User: One lysine in a loop of the target, adenine phosphoribosyltransferase, is approached from several sides by an 88-residue minibinder. What surrounds it?

Target: MNYKDYIDNVQDYPHKGILFRDIQPLLSNYEIFSSAISDMMKLIDIDNADYLIGIESRGFIFSSSMALKSGLGNKMIRKKGKLPNKQIVSLSYNTEYSSDTIEMKYGSGKVIIVDDVYATGGTMKASIQLAIKAGFEVIDTICLIDIGLMKKHKTKCLIYY

Starting binder: GLEDLSDEEILELRDRIFKDLKAFLTELLDEHGVDLTSSDVSTLVIYLMEVVDVDEDGFIEEEVKEVYESPEFQELVEILKERKKKQQ

This is the structural model for those sequences.
């Protein structure tokens, strides 16, 4: 299965210097999408997890699909202000371009954190910190795509550029 | 490089690095008198694998020590120490 055939690459979108990886062709093809989910699940220790955690927004697609296929619960890491202000933990972090805040509800259990694209790793680093602060035991992480920016495979990915 | 490895070879490499990093972090924690559960140490190793450069040659111990001493890492350690106290 060549997943790259189902990803459209858009240079300088939305801004100069950004190579946007459009995953819509992958998502809209049931056979390819189903295969990608199954292959991602093979890369992680899903049998030892209690929950999947998806990172807003496209991470939700992959975490929820894996949760349904594996019989696990699904949880969300959201951007600032998207959760009701009850029993939440927040973390602010800086990127080269901006300051971002992510949030999630407190909980417990073994979790795997899931996103769509790995770029610098800043989002995944912050998500691991947030999940620990929230009370979870983080046992694994995964993304669909590593865009090749860091030249090292820090988080597990299905597709490497 | 890593791009020349199969998915199974990448997983085996990461598993080996994970175990080595866990052993090293356990030694650092012991040296500093920090007593955490094996599960909590493993969670910290997941964080370390994200922030420390790892490759087919492993990791650099001085980089791990620098991350260990960082305010961000020490905050996580304190959270886990408090969590362990509440479980007792």
């Amino acid at each position: 299965m060549n997943y790259k055939d189902y990803i459209d690459n858009v240079q300088d979108y939305p801004h100069k210097g950004i190579l946007f990886r459009d995953i819509q062709p992958l998502l809209s093809n049931y056979e390819i999408f189903s295969s990608a989910i199954s292959d991602m699940m093979k890369l992680i220790d899903i049998d030892n997890a209690d929950y999947l955690i998806g990172i807003e927004s496209r991470g939700f697609i992959f975490s929820s699909s894996m949760a349904l296929k594996s019989g696990l619960g699904n949880k969300m890491i959201r951007k600032k202000g998207k959760l009701p202000n009850k029993q939440i933990v927040s973390l602010s972090y800086n990127t080269e371009y901006s300051s971002d805040t992510i949030e999630m509800k407190y909980g417990s259990g073994k979790v795997i954190i899931v996103d769509d694209v790995y770029a610098t790793g800043g989002t995944m680093k912050a998500s691991i910190q947030l999940a620990i602060k929230a009370g979870f035991e983080v046992i694994d992480t995964i993304c669909l795509i590593d865009i090749g920016l860091m030249k090292k495979h820090k988080t597990k990915c299905l597709i490497y550029y | 490089g890593l791009e020349d490895l199969s998915d199974e070879e990448i997983l085996e490499l990461r598993d080996r690095i994970f175990k080595d990093l866990k052993a090293f972090l356990t030694e650092l924690l012991d040296e500093h008198g920090v007593d955490l559960t094996s599960s909590d140490v493993s969670t910290l190793v997941i964080y370390l694998m994200e922030v420390v450069d790892v490759d087919e040659d492993g990791f650099i111990e001085e980089e791990v020590k620098e991350v260990y001493e960082s305010p961000e890492f020490q905050e996580l350690v304190e959270i886990l120490k408090e969590r362990k106290k509440k479980q007792q």

Expert: That is the target's Lys154. The binder's Arg14, Glu50 and Val52 hydrogen-bond to it, and Asp53 forms a salt bridge. Nearby, the binder's second and fourth helices cover the target's Ile128, Ile132 and Val138. Numbers above 100 belong to the target, the rest to the binder. Nothing here has been made or tested; structures and outcomes are all computed.

User: Would changing isoleucine 46 to leucine and valine 52 to methionine compromise the binder's hold?

Expert: Yes, severely, the predictions say. In the second helix, Leu46 trades Ile128 for Asp140. Loop residue Met52 keeps its backbone bond to Lys154, but Asp53's salt bridge disappears. Neither change can be blamed separately, and the start remains the incumbent, the best design so far.

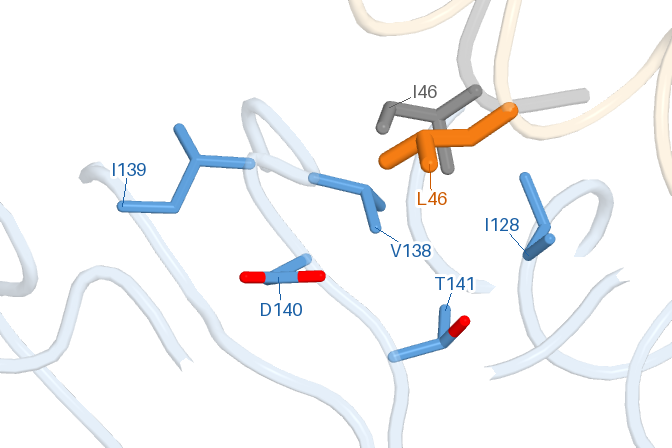
Isoleucine 46 (gray) to leucine (orange), with the target's Ile128, Val138, Ile139 and Asp140 in blue. Each close-up shows one of several predicted models, with close polar atoms joined by dashes; a bond that most other predictions lack is treated as absent in the text.

User: Do arginine 14 to tyrosine and threonine 43 to tryptophan make it stickier?

Expert: No, far less sticky by prediction, and the variant finds no reliable placement. Thr43 lies against Ile132 and bonds to Val138's backbone, where tryptophan may be too bulky, though the first helix changes too.

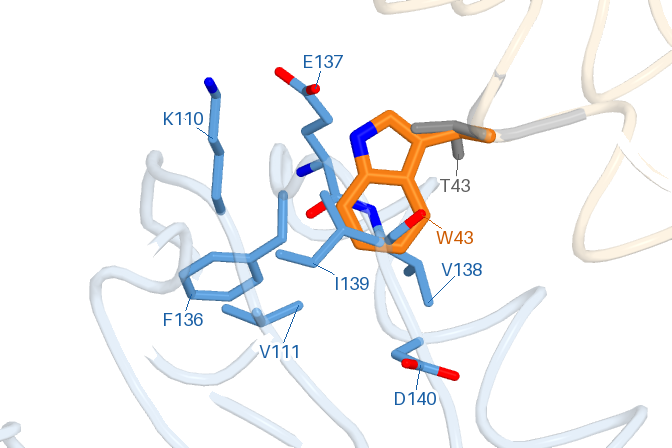
Threonine 43 to tryptophan, overlaid on the earlier pose near Glu137, Val138 and Ile139.

User: Would valine 52 to tyrosine with aspartate 53 to lysine disrupt binding?

Expert: Yes, predicted binding suffers badly. Both loop residues let go of Lys154, and Lys53 rests against Lys152 instead. A positive charge plausibly suits this lysine-rich stretch poorly.

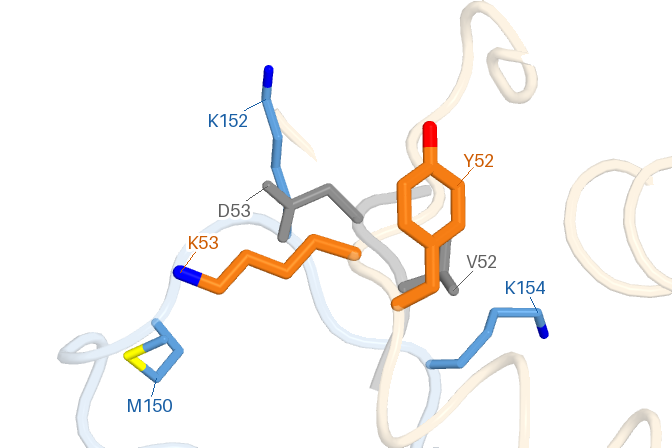
Valine 52 to tyrosine and aspartate 53 to lysine, beside Lys152 and Lys154.

User: Would arginine 14 to tyrosine alone loosen the hold?

Expert: Yes, it is expected to loosen greatly. Arginine bonds to the backbones of His153 and Lys154 and touches Lys156; tyrosine keeps only the His153 bond. Asp53's salt bridge also goes.

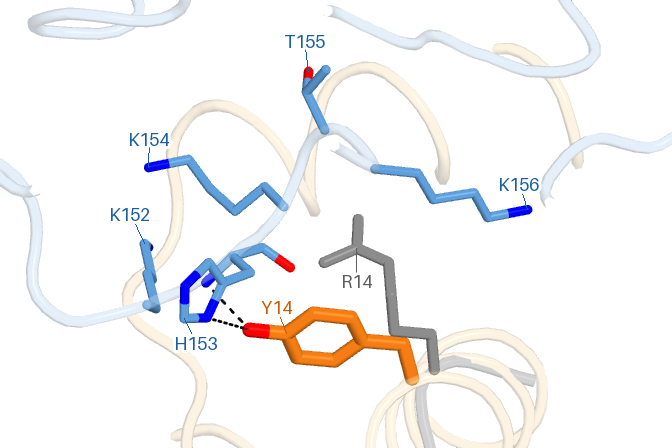
Arginine 14 to tyrosine, near His153, Lys154 and Lys156.

User: Is it stickier with leucine 2 to serine, arginine 14 to tyrosine and leucine 80 to valine?

Expert: No, it is modelled as much less sticky. Tyr14 lies along Lys154, Thr155 and Lys156 without arginine's hydrogen bonds. The smaller residues at 2 and 80 give up faint contacts with His153 and Ile132.

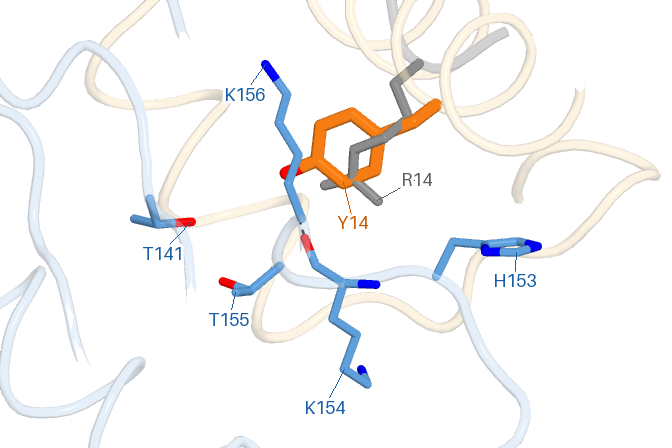
Arginine 14 to tyrosine, alongside Lys154, Thr155 and Lys156.

User: Would arginine 83 to histidine disrupt binding?

Expert: Yes, the computed loss is large. From the fourth helix, arginine reaches Ile132's backbone and lies over Gly135. Histidine, probably too short, makes no lasting contact.

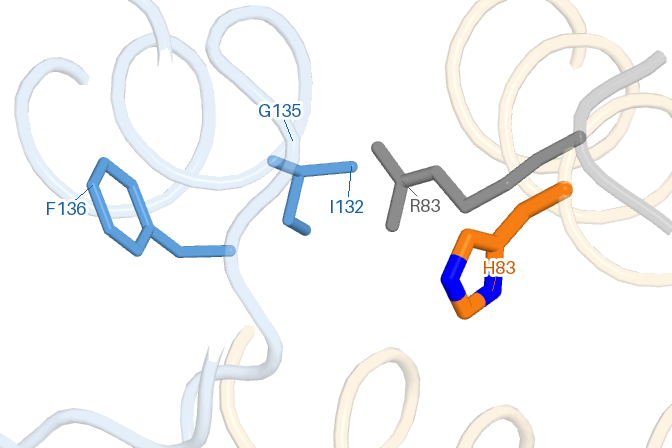
Arginine 83 to histidine, near Ile132, Gly135 and Phe136.

User: Would threonine 43 to valine, valine 51 to tryptophan and glutamate 72 to glutamine compromise the hold?

Expert: Yes, a much weaker hold is predicted. Valine lacks threonine's hydroxyl, and the bond to Val138 vanishes. Trp51 still meets Lys125, but Tyr47 loses that contact, perhaps through crowding. Position 72 only grazes Gln129 either way.

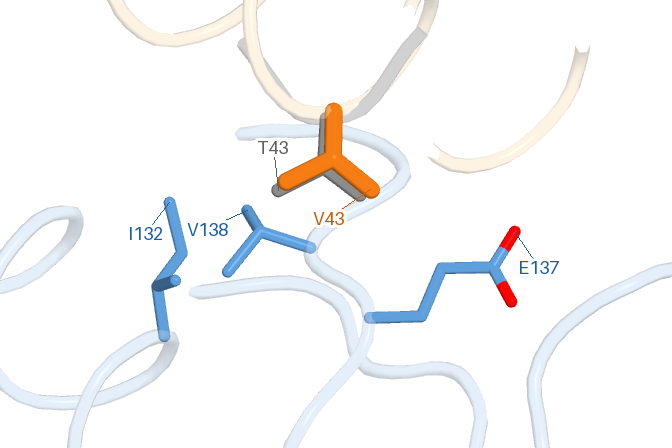
Threonine 43 to valine, with Ile132, Glu137 and Val138.

User: Do leucine 2 to lysine and leucine 13 to threonine make it stickier?

Expert: Yes, stickier by prediction, and this becomes the incumbent. Lys2 has no stable partner, but Thr13 and Ile17 in the first helix now meet His153. Asp53 switches its salt bridge from Lys154 to Lys151, which Asp55 also engages, so the original pairing seems dispensable.

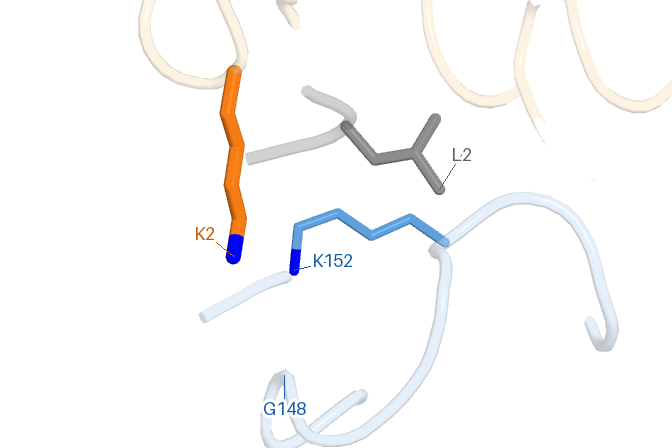
Leucine 2 to lysine, with the old binder overlaid on the new pose near Gly148 and Lys152.

User: Would isoleucine 10 to asparagine and tyrosine 47 to histidine disrupt binding?

Expert: Yes, predicted binding drops sharply, with no dependable pose. Ile10 lies against Lys152 and Tyr160, and Tyr47 covers Lys125, Ile128 and Gln129. More polar replacements probably serve these packing roles poorly, though either could be responsible.

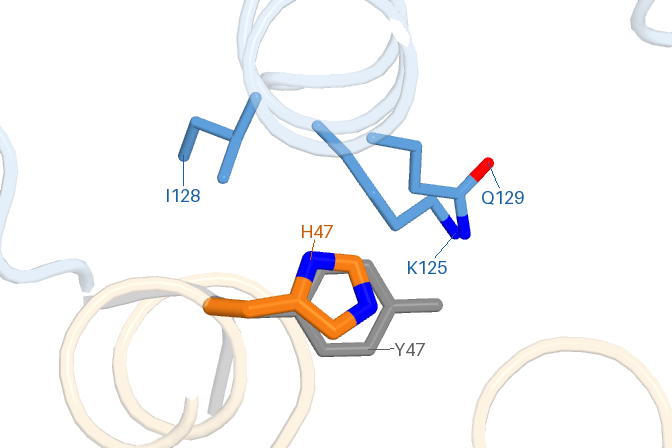
Tyrosine 47 to histidine, with Lys125, Ile128 and Gln129.

User: Would isoleucine 17 to methionine, aspartate 55 to tyrosine and leucine 80 to methionine weaken the hold?

Expert: Unlikely; the predicted hold stays about the same. Position 17 leaves His153 and position 55 loses its salt bridge to Lys151, while Met80 settles against Ile132, possibly compensating. The incumbent stays.

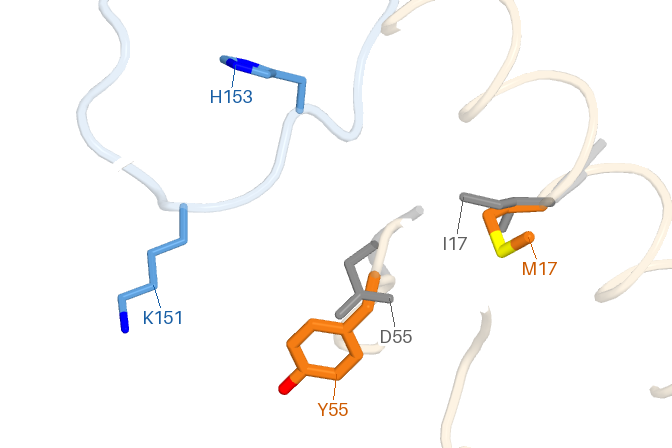
Isoleucine 17 to methionine and aspartate 55 to tyrosine, near His153 and Lys151.

User: Is it stickier with tyrosine 47 to phenylalanine and aspartate 55 to valine?

Expert: No, it is expected to be less sticky. Phenylalanine keeps tyrosine's packing partners, while Val55 abandons Lys151. The previous variant loses that salt bridge without a net penalty, so the contacts leave the cause unclear.

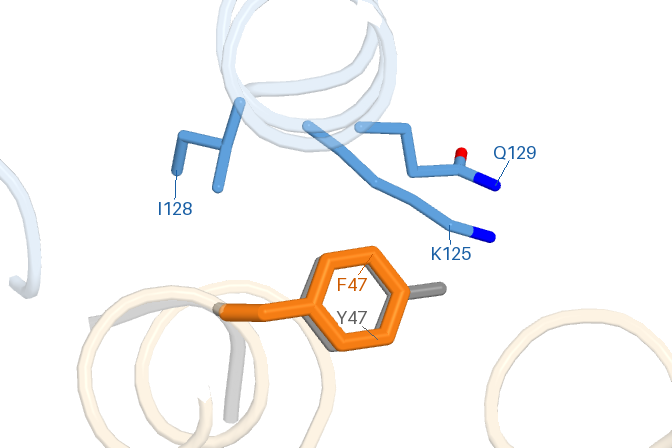
Tyrosine 47 to phenylalanine, against Lys125, Ile128 and Gln129.

User: Would arginine 14 to tyrosine, aspartate 40 to serine and threonine 43 to serine disrupt binding?

Expert: No, they enhance predicted binding, giving a new incumbent. Ser40 replaces a negative charge beside Glu137 with hydrogen bonds. Ser43 keeps the bond to Val138 and adds one between backbones. Tyr14 lies along His153 through Lys156, removing a positive charge near Lys156. Relief of repulsion may help, but since tyrosine alone harms the starting design, the credit belongs to the combination in this background.

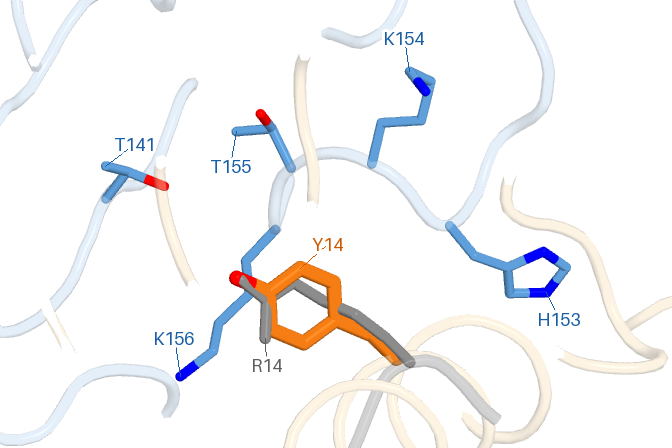
Arginine 14 to tyrosine, beside His153, Lys154, Thr155 and Lys156.

User: Would threonine 13 to asparagine and aspartate 15 to lysine compromise the hold?

Expert: Yes, the modelled hold weakens. Asn13 loses His153, and Lys15 loses aspartate's faint contact with Lys156, which may repel it. Asp7 and Leu11 also part from Tyr160.

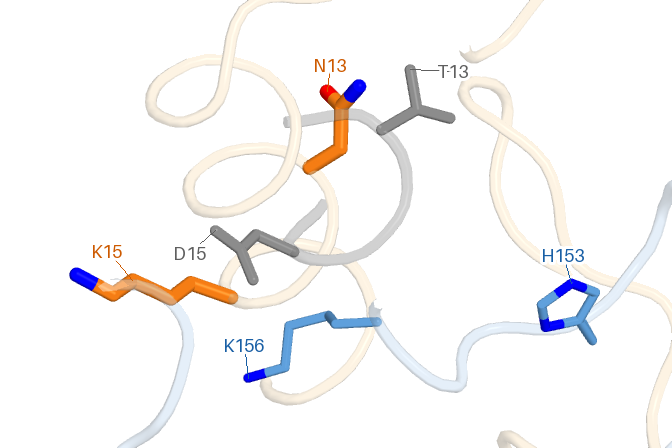
Threonine 13 to asparagine and aspartate 15 to lysine, near His153 and Lys156.

User: Does returning threonine 13 to leucine make it stickier?

Expert: No, less sticky by prediction. Leucine still touches His153, but Asp7 and Leu11 again leave Tyr160. Threonine's compact, branched shape may seat the first helix better than either leucine or asparagine.

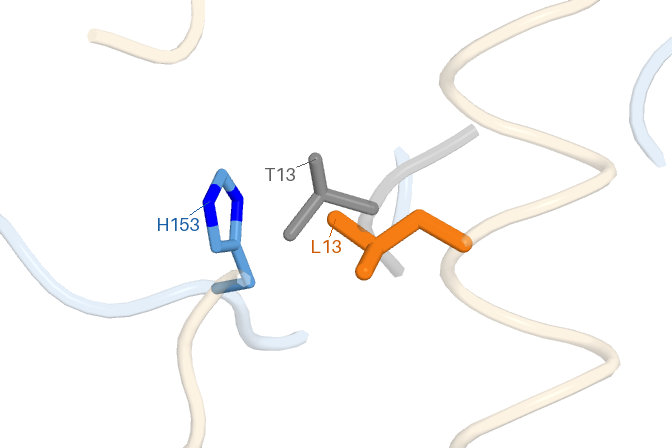
Threonine 13 to leucine, beside His153.

User: Would isoleucine 46 to leucine alone disrupt binding?

Expert: No, predicted binding improves, and the change is kept. Leucine leaves Ile128, retains Val138, Ile139 and Asp140, and reaches Thr141, while Met49 gains packing against Lys154. Its earlier poor showing may reflect the accompanying Met52 or the different background.

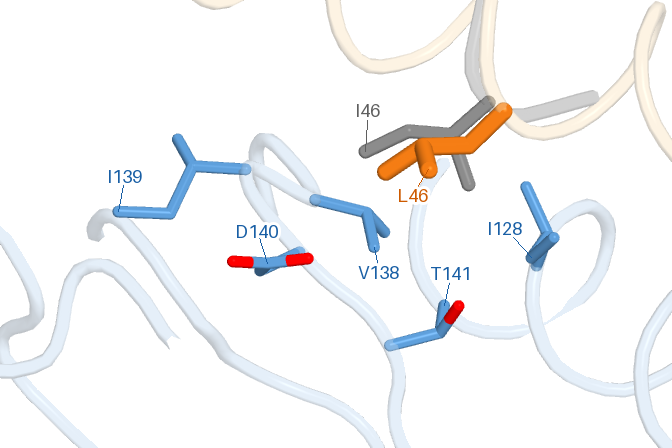
Isoleucine 46 to leucine, among Ile128, Val138, Ile139, Asp140 and Thr141.

User: Which design is best overall?

Expert: That last variant, predicted to bind far better than the start, with a confidently modelled interface. It carries Lys2, Thr13, Tyr14, Ser40, Ser43 and Leu46.

Final binder: GKEDLSDEEILETYDRIFKDLKAFLTELLDEHGVDLTSSSVSSLVLYLMEVVDVDEDGFIEEEVKEVYESPEFQELVEILKERKKKQQ

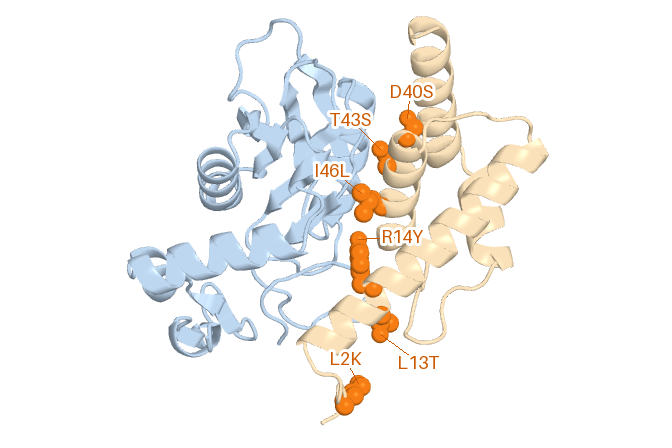
The final complex, with the target pale blue, the binder pale orange and the changed side chains as orange spheres.

User: What does this target want from a binder?

Expert: Along the target's Glu137 to Thr141, the predictions favor small hydroxyl side chains at 40 and 43, with leucine at 46. They favor an aromatic ring at 47 over Lys125 and Gln129, and arginine's long reach at 83 to Ile132's backbone. In the first helix, they favor hydrophobic residues at 10 and 11 against Tyr160 and threonine at 13 beside His153. Tyr14 is supported only alongside the other retained changes. Facing the lysine-rich loop, they favor keeping Val52 and an acidic residue at 53.

They disfavor histidine at 83 and leucine at 13. With less certainty, because these changes come in groups, they also disfavor tryptophan or valine at 43, larger residues at 52, lysine at 15 or 53, and asparagine at 10 or histidine at 47.